# Mutating a nanobody against UPF0250 protein HKO88_09215

The target is UPF0250 protein HKO88_09215 from a Xanthomonadales bacterium.

Target sequence: MASVNPPKNTQNEQETLFEFPCKFPVKAMGRDEKSLEALVTGIVLRHAELWMDEPVTTIPSSSGTYLSVTVTIEATSKPQLDRIYQDLTDCEQVLIAL

Starting nanobody, numbered sequentially along the chain: QVKLEESGGGLVQAGRSLRLSCAASEHTSDKYTMGWFRQAPGKERESVAVIFRTGGSTSYADSVKGRFTISRDNAKKTLYLQMNSLKPEDTAVYYCAAREYGSADFSSWGQGTQVTVSS

Structure prediction before any mutation:
Amino acid sequence: MASVNPPKNTQNEQETLFEFPCKFPVKAMGRDEKSLEALVTGIVLRHAELWMDEPVTTIPSSSGTYLSVTVTIEATSKPQLDRIYQDLTDCEQVLIAL
Amino acid sequence: QVKLEESGGGLVQAGRSLRLSCAASEHTSDKYTMGWFRQAPGKERESVAVIFRTGGSTSYADSVKGRFTISRDNAKKTLYLQMNSLKPEDTAVYYCAAREYGSADFSSWGQGTQVTVSS
Repeated sequence: MASVNPPKNTQNEQETLFEFPCKFPVKAMGRDEKSLEALVTGIVLRHAELWMDEPVTTIPSSSGTYLSVTVTIEATSKPQLDRIYQDLTDCEQVLIAL
Repeated sequence: QVKLEESGGGLVQAGRSLRLSCAASEHTSDKYTMGWFRQAPGKERESVAVIFRTGGSTSYADSVKGRFTISRDNAKKTLYLQMNSLKPEDTAVYYCAAREYGSADFSSWGQGTQVTVSS
């Protein structure tokens, strides 16, 4: 199961720092280069749109063991982000979601 | 696929304004994110402005912030780009484009309209 790192512990404690809509880089790490990018992209774009035309990027770790996939979105609410991170956590191939 | 047709390009002196229009074959506001892109001679096509599927939310390239405004008129099925304080470096072919919700790509494109800014 992926580790999820939500923006705040509770929605009521946020937040002078989160103003929606905002540019938000959703990152997910795991193995399996080809499958991981497609899975992460599909999960994220089910709930959000890419920020402008920013491409989805995938960067291998220095050891080559892991991939980090970044999907930069227009984030429109905390519940939206929560749904994205929940679905990433439920994805077996995602080890860490940031 | 939505069909898109740009108009309003032309020759304009630096410091002046121009408004581009993009006519769409169907309503876009609840189905498509719309954008303006441009391509100068010898350069890659770049995004200029995006208006997200549900109105009000917009984003701009840094080079045009404060000078350009994207908007849409849903009744007329028309996307606009208001270009103020034009500079010679704004010279390009300008394209209107549409992206469906859930897609990573802008897949519908207009033919382009030339904007030339003289000094």

All structures and binding effects described here are computed, not measured.

## Trial 1: Ser57Val and Arg99Met

The first template, the best design so far, is the starting nanobody. Its CDR2 residue Ser57 hydrogen-bonds to target Glu74. In CDR3, Arg99 forms a salt bridge with target Glu49, rests against Leu50 and hydrogen-bonds to the backbone of Leu50 and Met52. What happens when both become nonpolar?

Result: The variant scores below the template and has no reliable pose. Neither new side chain can supply those polar bonds, a likely cost, though the two effects cannot be separated.

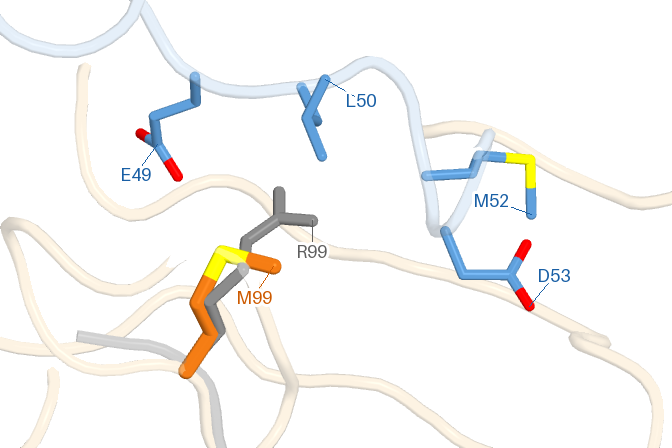
Arg99Met overlaid on the earlier pose near target Glu49, Leu50, Met52 and Asp53, with the old side chain gray, the new one orange and target residues blue. Dashes in these pictures mark polar contacts in a single prediction; the text follows the consensus of the predictions, so the two can differ.

## Trial 2: Val50Ile and Arg53Tyr

In CDR2, Val50 sits against target Met52, and Arg53 grazes target Glu49. How does a larger aliphatic residue at 50 fare alongside an aromatic one at 53?

Result: The pair underperforms in silico, and its placement is uncertain. Crowding near Met52 or the loss of a positive charge near Glu49 could be responsible.

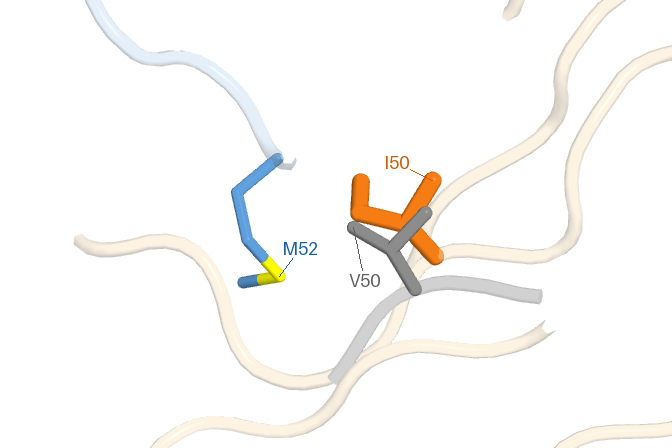
Val50Ile beside target Met52.

## Trial 3: Phe106Thr

Phe106 in CDR3 only brushes target Met52 and Asp53. Can a small polar residue take its place?

Result: This design is expected to be a weaker binder, and no dependable pose emerges. Such light contacts explain little, but the ring may support the CDR3 loop.

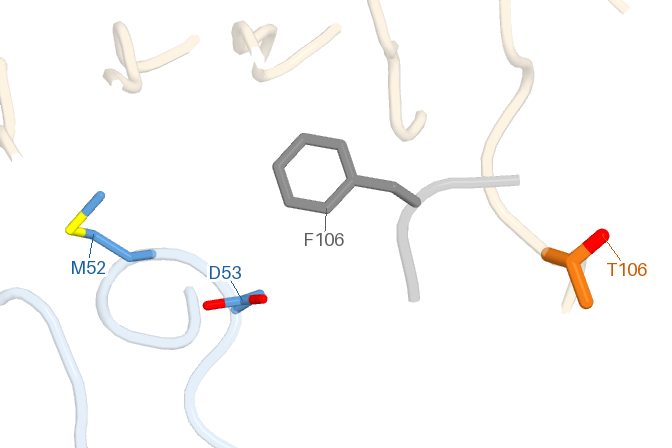
Phe106Thr overlaid on the earlier pose near target Met52 and Asp53.

## Trial 4: Arg99Lys

Arg99 engages both the side chain of target Glu49 and the nearby backbone. What does lysine, which keeps the charge, do here?

Result: Lysine is inferior by the score, with no trustworthy pose. Charge alone seems insufficient, probably because arginine's broad guanidinium group can bond to several partners at once.

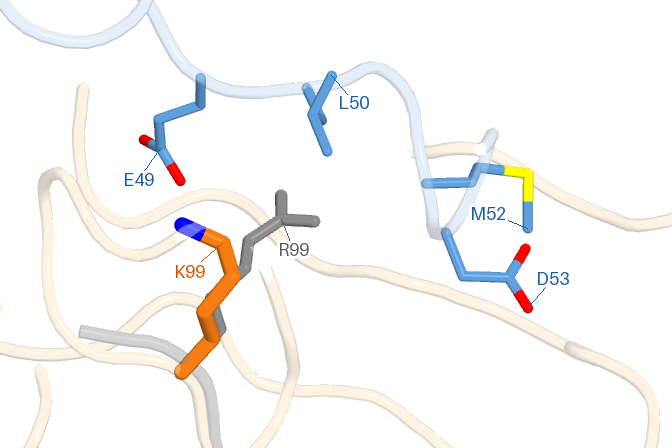
Arg99Lys overlaid on the earlier pose near target Glu49, Leu50, Met52 and Asp53.

## Trial 5: Phe106Asp

What if Phe106, at the fringe of target Met52 and Asp53, becomes acidic?

Result: The mutant scores below the template and cannot be placed reliably. Repulsion from Asp53 is possible, but neutral threonine also scores lower, so losing the ring is the simpler explanation.

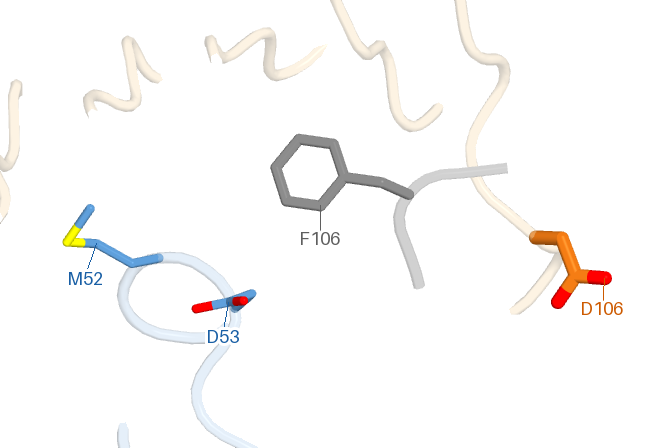
Phe106Asp overlaid on the earlier pose near target Met52 and Asp53.

## Trial 6: Ser59Phe and Phe106Asn

Ser59 in CDR2 lies against target Trp51 and Met52, while Phe106 skims Met52 and Asp53. What follows from adding a ring at 59 and removing one at 106?

Result: Weaker binding is predicted, and the pose is unresolved. Losing the ring at 106 could account for this, so the effect of Phe59 remains unknown.

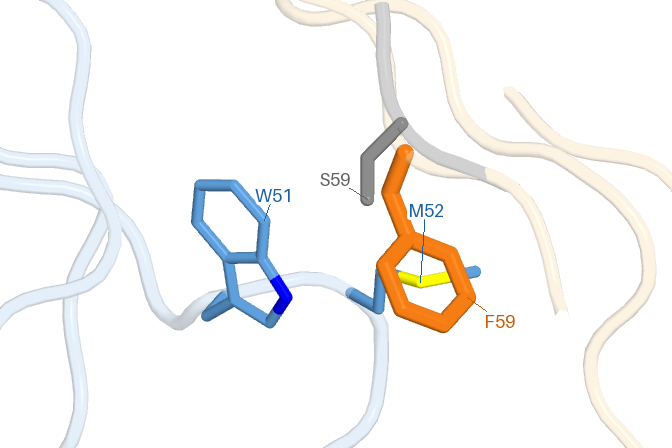
Ser59Phe overlaid on the earlier pose near target Trp51 and Met52.

## Trial 7: Thr33Tyr and Ser57Lys

Thr33 in CDR1 hydrogen-bonds to target Glu49, as Ser57 does to target Glu74. How do longer side chains suit these acidic partners?

Result: In silico, the variant underperforms and lacks a credible pose. Lysine could in principle pair with Glu74, but either replacement may be too long for a spot where a short hydroxyl side chain already reaches.

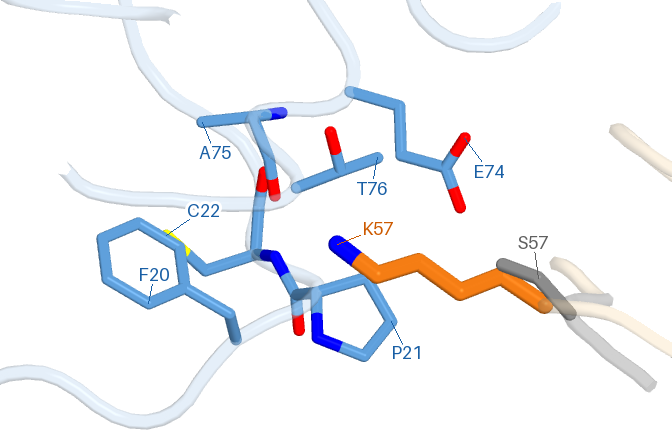
Ser57Lys overlaid on the earlier pose near target Pro21, Glu74 and their neighbors.

## Trial 8: Val50Met and Ser57Asn

Val50 touches target Met52, and Ser57 bonds to target Glu74. What happens if each grows while staying nonpolar and polar, respectively?

Result: The design is inferior by the score, again with an uncertain placement. Both positions may favor compact residues, although neither is mutated alone in any trial.

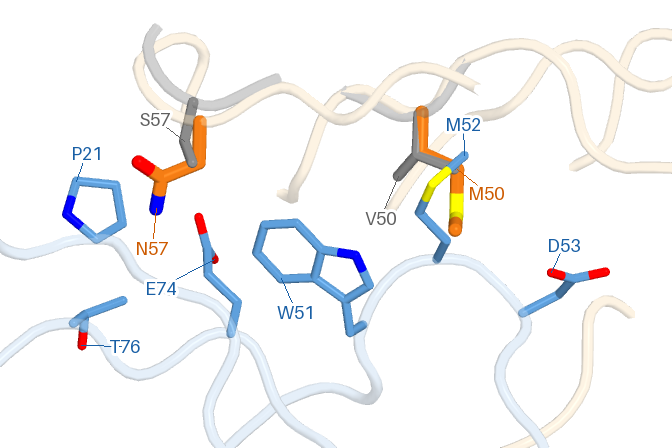
Ser57Asn and Val50Met overlaid on the earlier pose near target residues including Met52 and Glu74.

## Trial 9: Phe52Lys

The CDR2 ring of Phe52 leans on target Glu49 and Glu74. How does a positive charge fare between these acids?

Result: Lysine is expected to give a weaker binder, and no pose is convincing. The site appears to value a flat packing surface over a complementary charge.

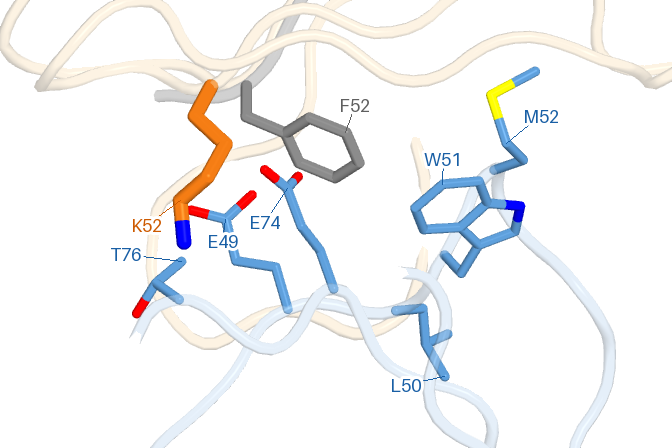
Phe52Lys among target residues including Glu49, Trp51 and Glu74.

## Trial 10: Tyr101Leu and Phe106Trp

In CDR3, Tyr101 grazes target helix residues Leu45, Arg46 and His47, and Phe106 brushes target Met52 and Asp53. What comes of leucine at 101 with a larger ring at 106?

Result: The variant outperforms the template in silico and replaces it. Leu101 just reaches Glu49, and Trp106 keeps the same faint contacts. Framework Ser47, already hydrogen-bonded to target Asp53, now also presses against it, while binder Arg99 loses its salt bridge. These shifts do not clearly explain the gain, and neither mutation can be credited alone.

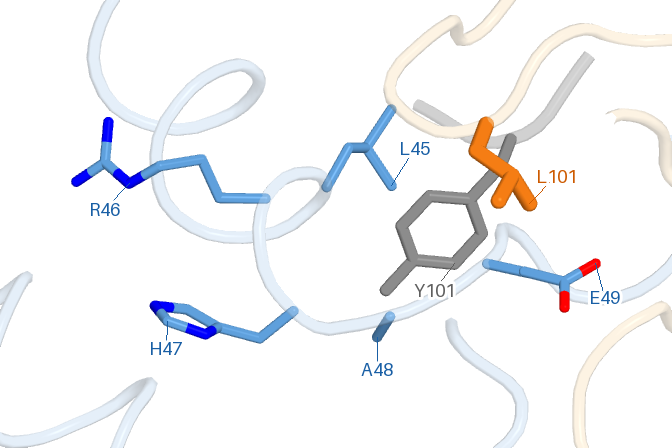
Tyr101Leu beside target Leu45 through Glu49.

## Trial 11: Phe52Ile

In the new template, Phe52 contacts target Glu49, Trp51 and Glu74. Can a branched hydrophobic residue do the same job?

Result: The mutant scores far below the template and has no reliable pose. Hydrophobicity alone is apparently not enough, which suggests that the ring's shape and reach matter.

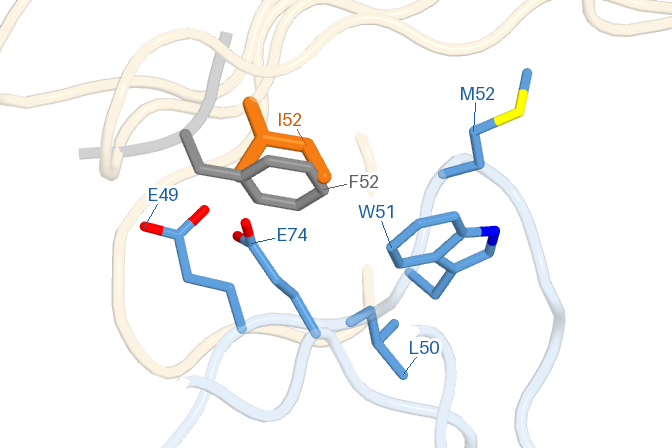
Phe52Ile among target residues including Glu49, Trp51 and Glu74.

## Trial 12: Leu101Phe

Leu101 makes only glancing contact with target Glu49. What does a ring without tyrosine's hydroxyl do here?

Result: This design is expected to be a stronger binder and becomes the template. Phe101 lies across target Arg46, His47, Ala48 and Glu49, where the helix gives way to a loop. Broader packing is the likely reason. The original tyrosine only grazed this area, perhaps because of its hydroxyl or the different residue then at 106.

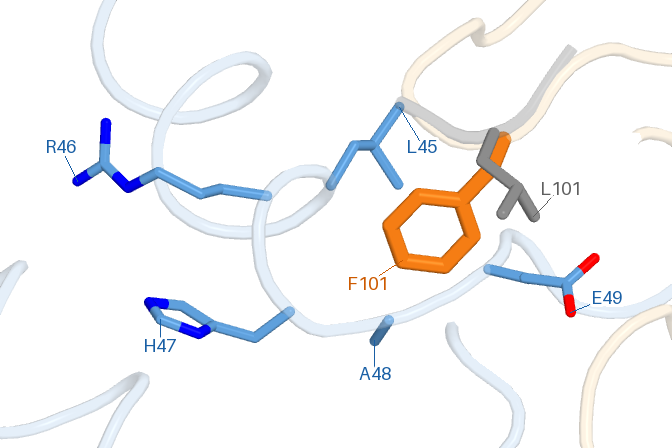
Leu101Phe beside target Leu45 through Glu49.

## Trial 13: Ser103Phe and Trp106Tyr

Ser103 in CDR3 just reaches target Leu45, and Trp106 skims target Met52 and Asp53. How do a new ring at 103 and a smaller one at 106 compare?

Result: Together they are inferior by the score. Phe103 still only grazes Leu45. Tyr106 rests on Met52 and Asp53 and hydrogen-bonds to the Met52 backbone, and binder Arg99 regains its salt bridge. The contacts do not explain the decline, a reminder that more of them need not mean a better prediction.

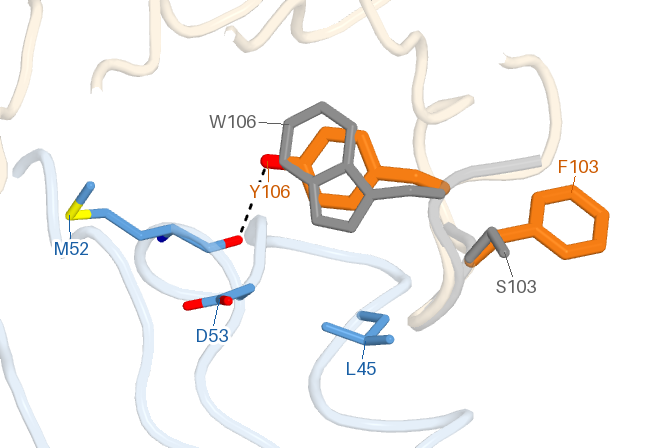
Trp106Tyr and Ser103Phe near target Leu45, Met52 and Asp53.

## Trial 14: Phe52Ile

Phe52 still touches target Glu49, Trp51 and Glu74. How does isoleucine fare now that the template carries Phe101?

Result: It underperforms in silico, this time with a pose to inspect. Ile52 keeps Glu49 but loses Trp51 and Glu74, and a backbone hydrogen bond between binder Arg53 and Glu49 disappears. Isoleucine seems unable to span the site.

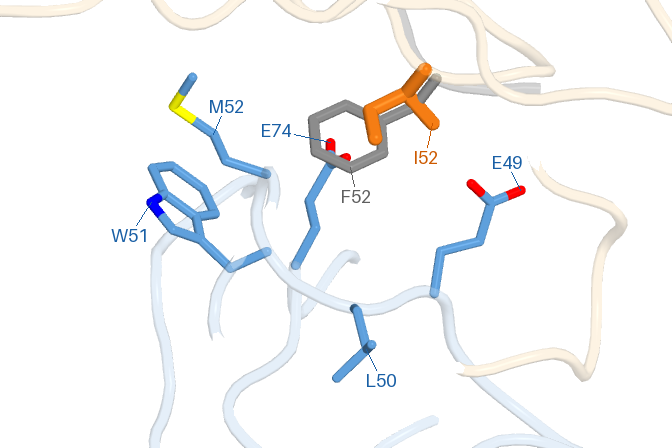
Phe52Ile shown with target Glu49 through Met52 and Glu74.

## Trial 15: Phe52Tyr

What happens if Phe52, lying against target Glu49, Trp51 and Glu74, gains a hydroxyl?

Result: Tyrosine is superior by the score, and this variant becomes the template. Tyr52 gives up Trp51 but stays against both glutamates and hydrogen-bonds to the backbone of target Met52. The salt bridge from binder Arg99 also returns. The gain plausibly comes from keeping the ring while adding a polar anchor.

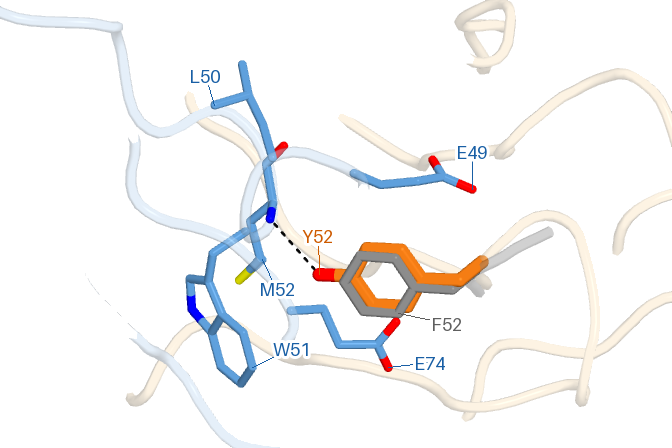
Phe52Tyr among target residues including Glu49, Met52 and Glu74.

## Trial 16: Arg53Asn

Arg53 now holds target Glu49 through both a backbone hydrogen bond and a salt bridge. What does a shorter, neutral residue change?

Result: The two designs score about level, and the template stays. Asn53 keeps the backbone bond without the salt bridge, and binder Phe101 loses contact with target His47. The charge at 53 appears dispensable, perhaps because Arg99 already pairs with Glu49.

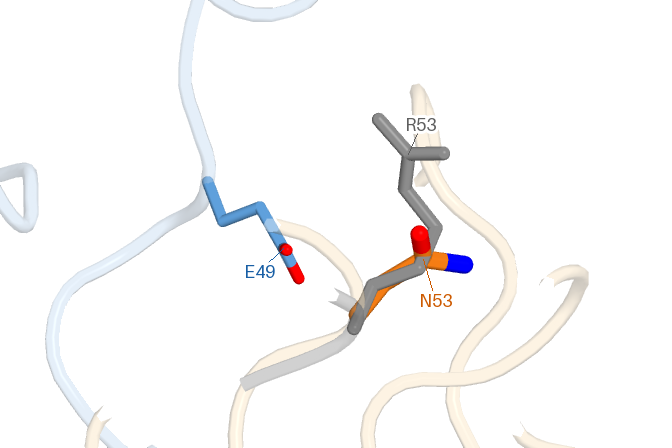
Arg53Asn beside target Glu49.

## Trial 17: Tyr52Phe and Ser103Thr

Tyr52 rests on target Glu49 and Glu74 and bonds to the Met52 backbone, while Ser103 grazes target Leu45. What follows from removing a hydroxyl at 52 and adding a methyl at 103?

Result: The variant is expected to be a much weaker binder. Phe52 recovers Trp51 but loses the backbone bond, and Thr103 still only brushes Leu45. The lost bond fits trial 15, though threonine may add to the drop.

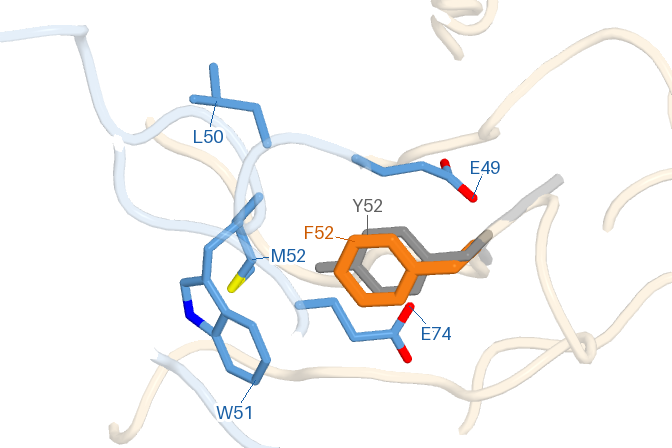
Tyr52Phe among target residues including Glu49, Trp51, Met52 and Glu74.

## What the target wants

The best design comes from trial 15 and carries Phe52Tyr, Tyr101Phe and Phe106Trp. It scores far above the start, and its predicted interface is moderately confident.

Final sequence: QVKLEESGGGLVQAGRSLRLSCAASEHTSDKYTMGWFRQAPGKERESVAVIYRTGGSTSYADSVKGRFTISRDNAKKTLYLQMNSLKPEDTAVYYCAAREFGSADWSSWGQGTQVTVSS

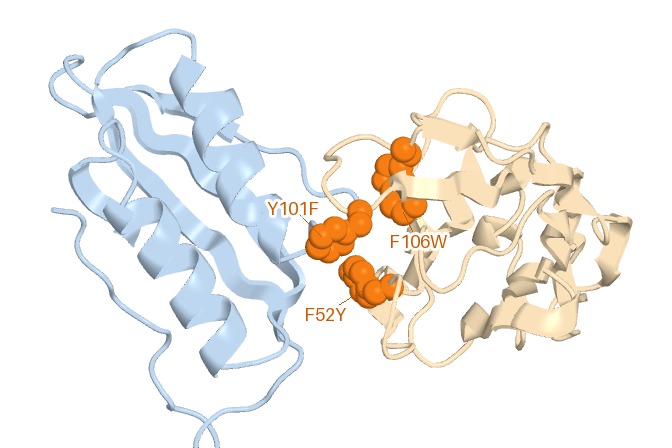
The final complex, with the target pale blue, the binder pale orange and the side chains that differ from the start as orange spheres.

The modelled interface centers on the target loop from Ala48 to Asp53, flanked by the helix end and strand residue Glu74. The predictions favor arginine at binder position 99 to engage Glu49 and the loop backbone, tyrosine at 52 to combine packing with a backbone hydrogen bond, and phenylalanine at 101 to cover Arg46 through Glu49. They also favor a large aromatic at 106, despite its faint contacts. At 53, the backbone bond seems to matter more than the charge.

Compact binder residues complete the surface: Thr33 bonds to Glu49, Ser57 bonds to Glu74, Val50 meets Met52, and Ser59 meets Trp51 and Met52. Variants that enlarge these or Ser103 score lower, though always with a second mutation present. Framework Phe37 and Ser47 hold target Asp53 and are untested.

The predictions argue against removing the ring at 52, placing small polar residues at 106, or relying on lysine simply because this target surface is acidic.